Shaping a minibinder against a bacterial thioesterase domain

A tryptophan on a helix near the start of the target chain was the landmark of this site, with aliphatic side chains beside it and a glycine-rich strand close by. The target was a bacterial thioesterase domain-containing protein, and the binder had 72 residues. All structures and outcomes here were computed rather than measured, with changes in binding reflecting how a predictive model judged each interface.

Target sequence: MAGRPASPDHGRMHTLARTWIDDVLAGSPVTRALGIEVVAAAPEEVTLRLAFRHDLTTVPGVLHGGVVATLVDVAGAAASASGLTPGDAATGGATTQLDVSYAGAAGSDLTATATVLRRTRSATHSQVVVRDLDGEVVALAQVTSRIFH

Starting binder: QEEPELTPEQEEEFRKEFREENEKSAEEMYEKYRNGEYDPEDEEAAEMARLMGASFIFILLKVYERILKRYQ

Predicted starting complex, target first:
Amino acid sequence: MAGRPASPDHGRMHTLARTWIDDVLAGSPVTRALGIEVVAAAPEEVTLRLAFRHDLTTVPGVLHGGVVATLVDVAGAAASASGLTPGDAATGGATTQLDVSYAGAAGSDLTATATVLRRTRSATHSQVVVRDLDGEVVALAQVTSRIFH
Amino acid sequence: QEEPELTPEQEEEFRKEFREENEKSAEEMYEKYRNGEYDPEDEEAAEMARLMGASFIFILLKVYERILKRYQ
Repeated sequence: MAGRPASPDHGRMHTLARTWIDDVLAGSPVTRALGIEVVAAAPEEVTLRLAFRHDLTTVPGVLHGGVVATLVDVAGAAASASGLTPGDAATGGATTQLDVSYAGAAGSDLTATATVLRRTRSATHSQVVVRDLDGEVVALAQVTSRIFH
Repeated sequence: QEEPELTPEQEEEFRKEFREENEKSAEEMYEKYRNGEYDPEDEEAAEMARLMGASFIFILLKVYERILKRYQ
């Protein structure tokens, strides 16, 4: 398991990042309440899914925009954490900006893929694309995460 | 430094302990900031206090390092 990840492919996430994403983030109260699950996680790219449920809808058949925004927020946090190592000395983080553009009706299970576009010591800027089961984009977003030290 | 390789049993124990300690540390941090128990001249602490109502995810590296030492 230990070893330097191959540079460009799917370099392995550090155990710290993987543990936090899989056990802390995925287990958090809001993530569990909405049924948000981690599908894939790699350094600087994380994919989550959310199963459609009628109790998450704004109108019959369409997931509430706030639910979509929560999925986006969790995905951005996961992407921010995906590159952390013990050498970062980070103590915590918080979402400081969540910009969601709703591009289509969220009428099915959703998949959110978050990609880190820029990482500095104190901030991570991520793009999140949310797709329905047909692969259609239902939301596009940017998430800024503040990293405390 | 390279992390120790854990057995499946040690990994399960590590993950459970990390989750529990992370939750406890996060709750203590939240209470501290909610009660105003921070130095307002510390720019980072003041920013954290302002963000308490934001959509918000903690990452607690200190907990990870402390627990990992038990397996070295």

In the starting model, the binder's first and third helices lay against the target helix carrying Trp20. Its short strand ran alongside the target's strand around Gly93, and its second helix covered the target's Arg146 and Phe148.

The first step was L60N, at a binder loop leucine that only grazed target Thr91. The predicted effect on binding, judged against the starting design, was an improvement, and the substitution was kept. Asn60 made no lasting contact. Elsewhere, binder Phe56 reached target Phe148, and the first helix traded contacts with the target's Trp20 and Val24 for ones with Asp22 and Asp23. A polar residue may simply have suited a position where leucine buried little.

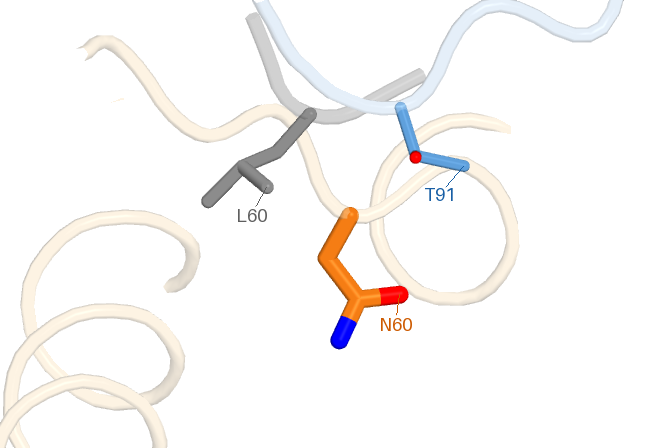
L60N near target Thr91, with the old side chain gray, the new one orange and target residues blue. Only one of the repeated predictions is pictured each time, with dashes for its possible hydrogen bonds; the text follows the consensus of the predictions, so the two can differ.

Next came R15N with E44L. Arg15 had formed salt bridges with target Asp22 and Asp23, while Glu44 paired with target Arg146, lay against Phe148 and hydrogen-bonded to the His149 backbone. Carrying both, the binder was predicted to bind worse than the best design so far. The model could not place it reliably. Removing charge pairs at two separate patches was a plausible cause, though their shares could not be separated.

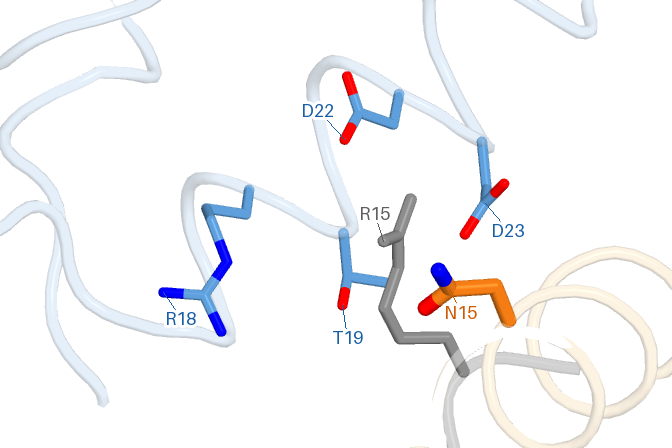
R15N beside target Arg18, Thr19, Asp22 and Asp23.

I57H changed a binder strand residue that rested against the target's Trp20, Val24 and Leu25 and shared a backbone hydrogen bond with Gly93. The computed binding call was a gain, and His57 was carried forward. It preserved the backbone pairing and the contacts with Trp20 and Leu25, and added a hydrogen bond to Trp20. A flat ring with polar nitrogens probably suited a neighbor that is itself both aromatic and a hydrogen-bond donor.

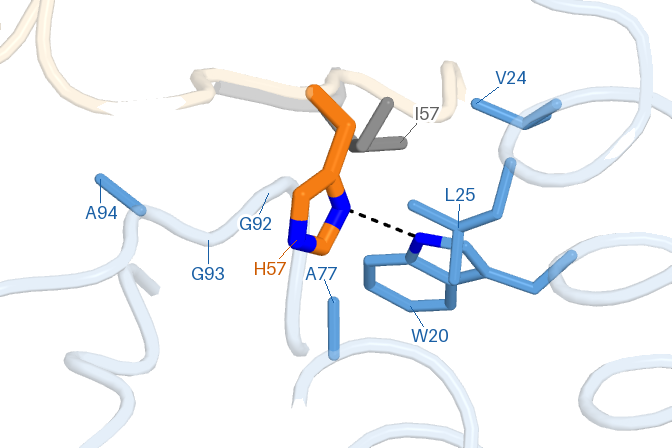
I57H among target Trp20, Val24, Leu25 and Gly93.

The following step combined R15K and F56Y. Arg15 now had its salt bridge with target Asp23, and Phe56 touched target Phe148. With these introduced, binding was expected to weaken. Lys15 still lay against Asp23 but paired with Asp22 instead, while Tyr56 contacted the target's Ala94 as well as Phe148. The shifted salt bridge or the added hydroxyl could have been responsible.

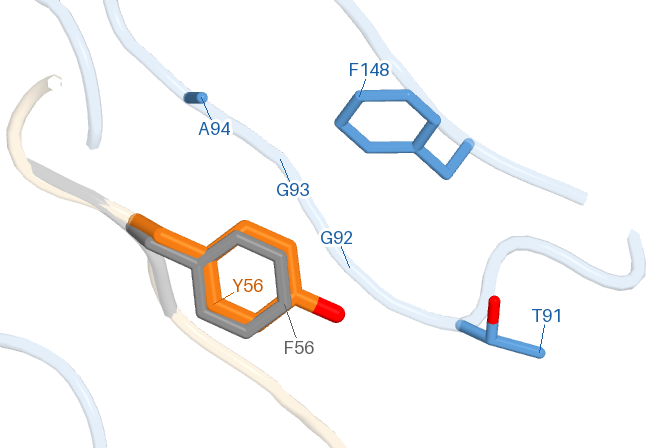
F56Y near target Gly93, Ala94 and Phe148.

L51F and F58E were then made together. Leu51 sat against the target's Thr96, Arg146 and Phe148, whereas Phe58 merely brushed its Val24, Thr91 and Gly92. This variant was predicted to bind far less tightly than the best design so far, and had no dependable docked arrangement. A larger ring might have crowded the first site, and a charge might have been unwelcome beside the paired strands.

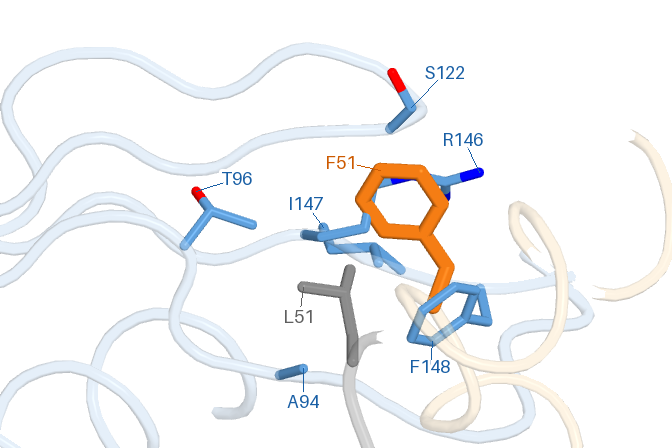
L51F near target Thr96, Arg146 and Phe148, with the variant laid onto the earlier design's pose.

R15P, on its own, replaced the arginine paired with target Asp23. Against the best design so far, the predicted advantage lay with the existing binder. Pro15 hardly reached Asp23. Proline cannot form the salt bridge and lacks the backbone NH that a helix uses, so both effects probably counted.

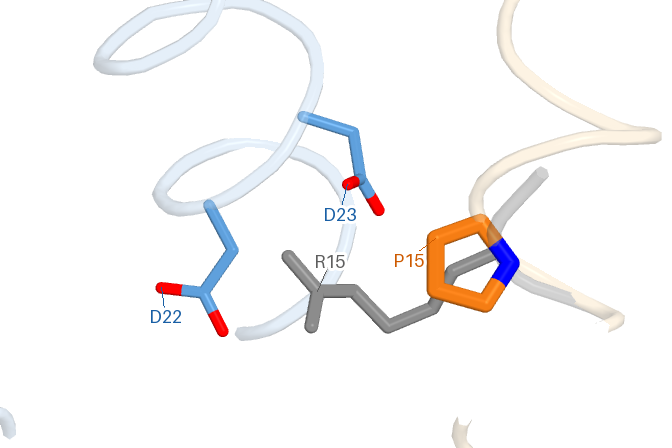
R15P opposite target Asp22 and Asp23.

R15Q exchanged the same Asp23 partner for a neutral amide. The modelled effect on binding was a reduction. Gln15 touched target Thr19 and hydrogen-bonded to Asp22, and binder Glu11 gained a salt bridge with target Arg18. These contacts apparently did not make up for letting go of Asp23.

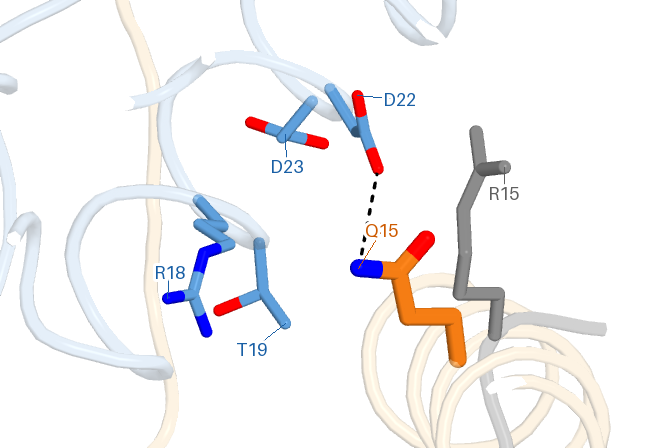
R15Q among target Arg18, Thr19, Asp22 and Asp23.

E47A shortened a second-helix glutamate that formed a salt bridge with target Arg146 and leaned on Phe148. Carrying it, the binder was predicted to bind much like the best design so far, and the substitution was not kept. Ala47 scarcely reached either residue. The salt bridge seemed dispensable, perhaps because binder Glu44 also paired with Arg146.

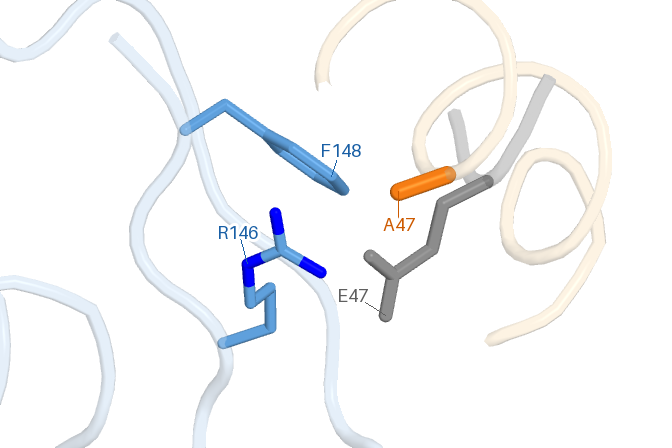
E47A beside target Arg146 and Phe148.

Y64K altered a third-helix tyrosine that lay over the target's Thr15 and Leu16 and hydrogen-bonded to the Leu16 backbone. The predicted call was a large loss, with no trustworthy placement of the binder. A flexible, charged lysine was presumably a poor stand-in for a ring that both covered nonpolar surface and held a hydroxyl in position.

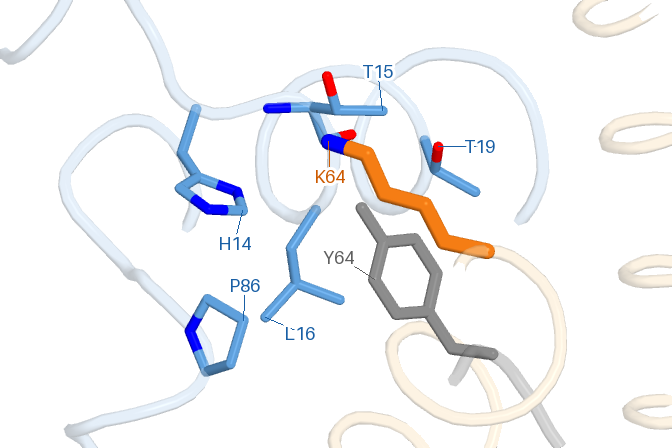
Y64K near target Thr15, Leu16 and Thr19, with the variant laid onto the earlier design's pose.

F18W and F58Y enlarged two binder aromatics. Phe18 contacted target Thr19, and Phe58 lightly touched the target's Val24, Thr91 and Gly92. With both introduced, binding was expected to weaken sharply. The model settled on no convincing complex, so crowding was only a guess, and neither substitution could be singled out.

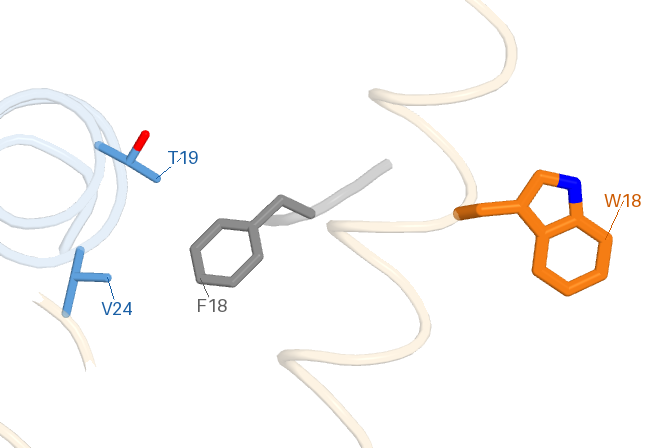
F18W near target Thr19 and Val24, with the variant laid onto the earlier design's pose.

E3R reversed a charge near the binder's N terminus, where Glu3 hydrogen-bonded to target Thr15. The variant was predicted to bind about as tightly as the best design so far, which stayed in place. Arg3 also hydrogen-bonded to Thr15 and rested against it. A threonine hydroxyl can donate or accept, which may explain the indifference to charge.

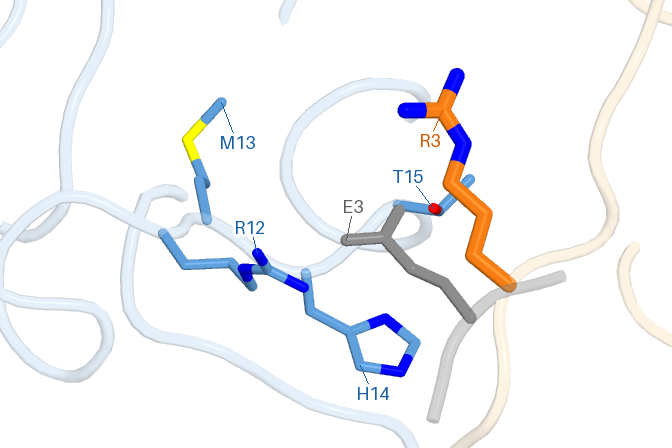
E3R near target Arg12, Met13, His14 and Thr15.

E3Q neutralized that same partner of target Thr15. The computed comparison with the best design so far was a tie, so Glu3 remained. Gln3 held no persistent contact, suggesting that the hydrogen bond from this loop contributed little.

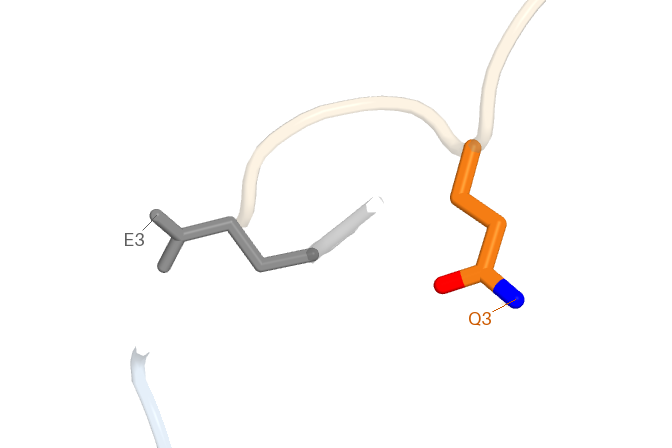
E3Q, with the old binder laid onto the new pose and no target residue close enough to be drawn.

L61P changed a leucine at the start of the binder's third helix that touched the target's Leu16 and Ala89. The predicted effect on binding was a reduction. Pro61 contacted target Thr91 instead. The short ring probably could not replace leucine's nonpolar reach, and it may also have constrained the backbone just after the strand.

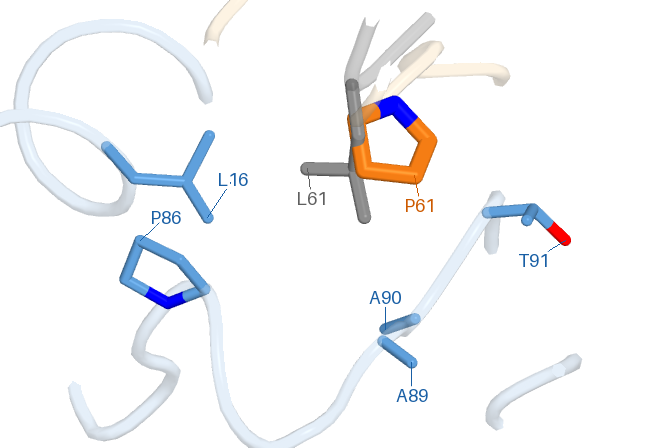
L61P among target Leu16, Pro86, Ala89 and Thr91.

E47Y put an aromatic ring in place of the glutamate that met target Arg146 and Phe148. Carrying it, the binder was expected to bind worse than the best design so far. Tyr47 lay against Arg146 alone. Since alanine had been tolerated here, awkward bulk was a likelier cause than the missing charge.

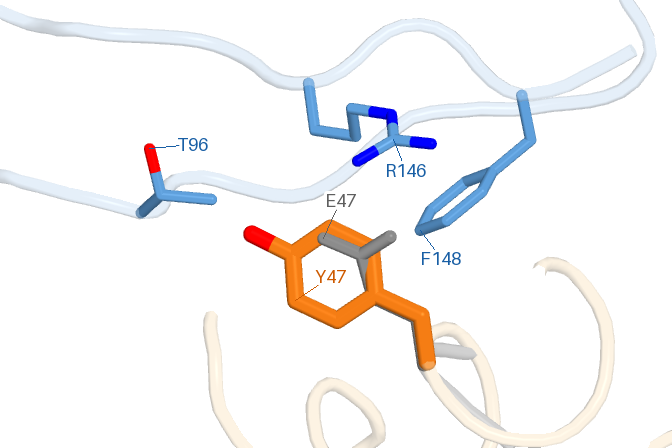
E47Y near target Thr96, Arg146 and Phe148.

E44S came with S55V. Glu44 engaged the target's Arg146, Phe148 and His149, and Ser55 hydrogen-bonded to target Asp73. The computed call was a large loss, and the binder's position became uncertain. Serine is short and uncharged, and valine has no hydroxyl to offer an aspartate, so two polar anchors probably went at once.

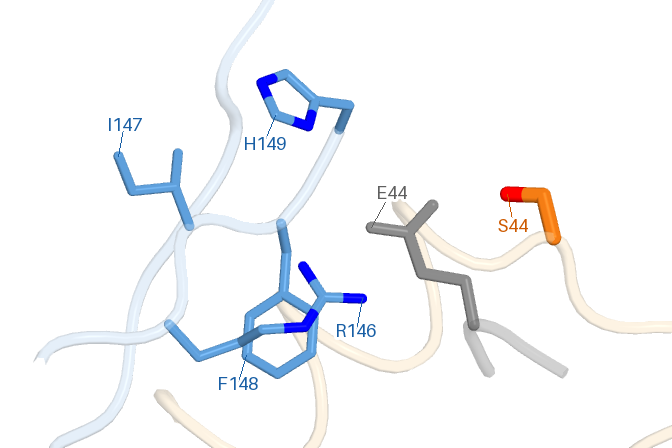
E44S near target Arg146, Phe148 and His149, with the variant laid onto the earlier design's pose.

I59F changed a strand isoleucine that touched the target's Leu16, Trp20 and Thr91 and paired with the Thr91 backbone. With it introduced, binding was predicted to improve, and this became the best design so far. Phe59 kept the backbone bond and spread across the target's Leu16, Thr19, Trp20 and Val24, while binder Leu61 moved from Leu16 to Pro86. The broader ring seemed to fill this largely nonpolar face more completely.

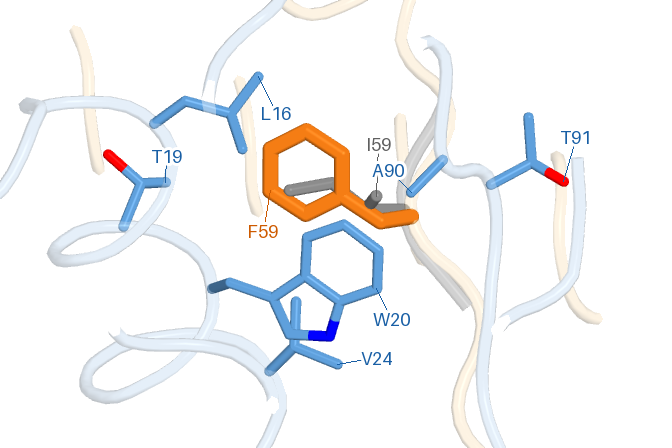
I59F among target Leu16, Thr19, Trp20, Val24 and Thr91.

E44N was then combined with Y64M. Glu44 still held target Arg146, Phe148 and His149, while Tyr64 covered target Thr15, Leu16 and Thr19 and bonded to the Leu16 backbone. The variant was predicted to bind far less tightly than the best design so far. Asn44 managed only a hydrogen bond to Arg146, Met64 touched only Leu16, and binder His57 lost its hydrogen bond to Trp20. Both ends of the interface appeared to have loosened.

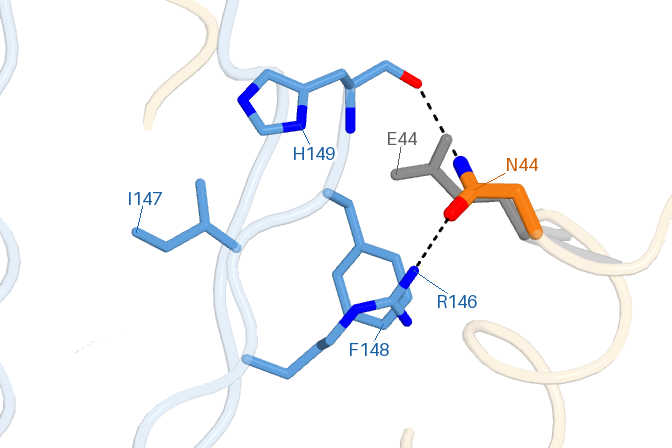
E44N beside target Arg146, Phe148 and His149.

Another step paired E44N with L51F, replacing the same glutamate and the leucine lying on target Thr96, Arg146 and Phe148. The modelled advantage went to the best design so far. Asn44 kept just a hydrogen bond to the His149 backbone, and Phe51 touched Thr96 and Phe148. Binder positions 44, 47 and 51 all lost contact with Arg146, which may explain the decline. The ring could evidently be accommodated here, though it was never tested alone.

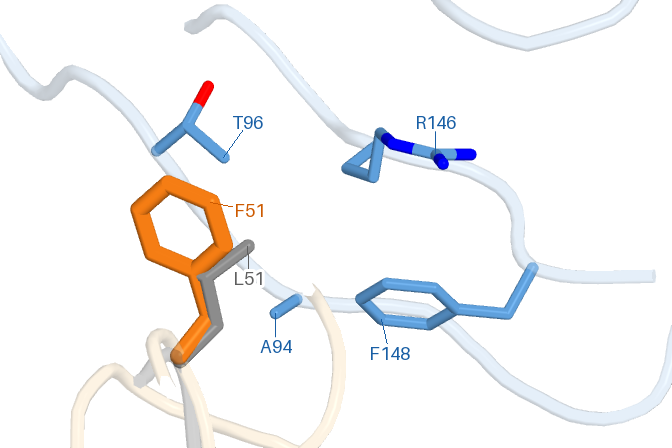
L51F among target Ala94, Thr96, Arg146 and Phe148.

R15H and Y33L were made together. Arg15 formed its salt bridge with target Asp23, while Tyr33, also in the first helix, had no regular contact with the target. The predicted effect on binding was an improvement, and both were kept. His15 hydrogen-bonded to Asp23 and touched Thr19, and Leu33 stayed clear of the target. Binder Phe14 now met Thr19, and binder Phe18 and Arg19 lay against Asp23, although Phe59 lost target Val24. A compact histidine may have let the helices settle together, but an indirect contribution from Leu33 could not be excluded.

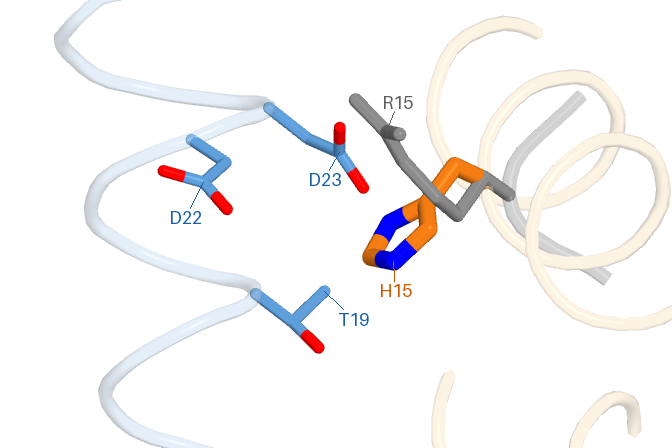
R15H opposite target Thr19, Asp22 and Asp23.

That variant was the best overall. It carried R15H, Y33L, I57H, I59F and L60N, had a confidently modelled interface, and was predicted to bind far better than the starting design.

Final binder: QEEPELTPEQEEEFHKEFREENEKSAEEMYEKLRNGEYDPEDEEAAEMARLMGASFHFFNLKVYERILKRYQ

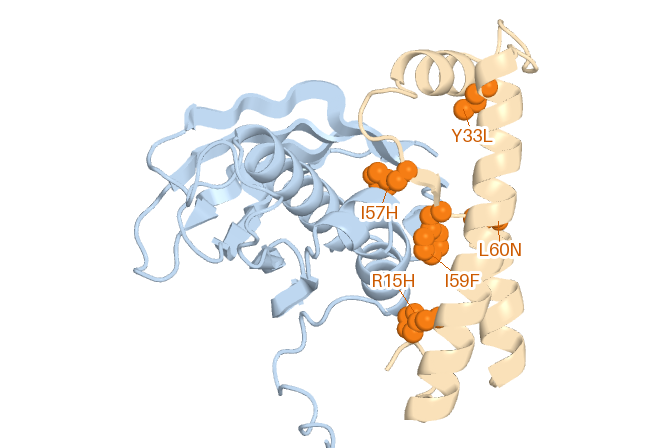
The final complex, with the target pale blue, the binder pale orange and side chains that differ from the start as orange spheres.

Taken together, the predictions favored a binder strand paired with the target's Thr91 and Gly93, presenting histidine at position 57 to hydrogen-bond with Trp20 and phenylalanine at 59 to cover Leu16, Thr19 and Trp20. Next to it, they favored a polar asparagine at 60, leucine over proline at 61, and tyrosine at 64, whose ring and hydroxyl both found partners at target Leu16. Binder position 15 did best with a side chain bonding to target Asp23, as arginine and histidine did. Proline and glutamine there were disfavored.

At the other end, the predictions favored keeping binder Glu44 against target Arg146, Leu51 against Phe148 and Ser55 against Asp73, and leaving Phe18, Phe56 and Phe58 alone, although all of these were changed only in pairs. Position 3 tolerated either charge or none, and position 47 accepted alanine but not tyrosine. The main things to avoid were lysine at 64, bulk at 47, and combinations that stripped anchors from two patches at once.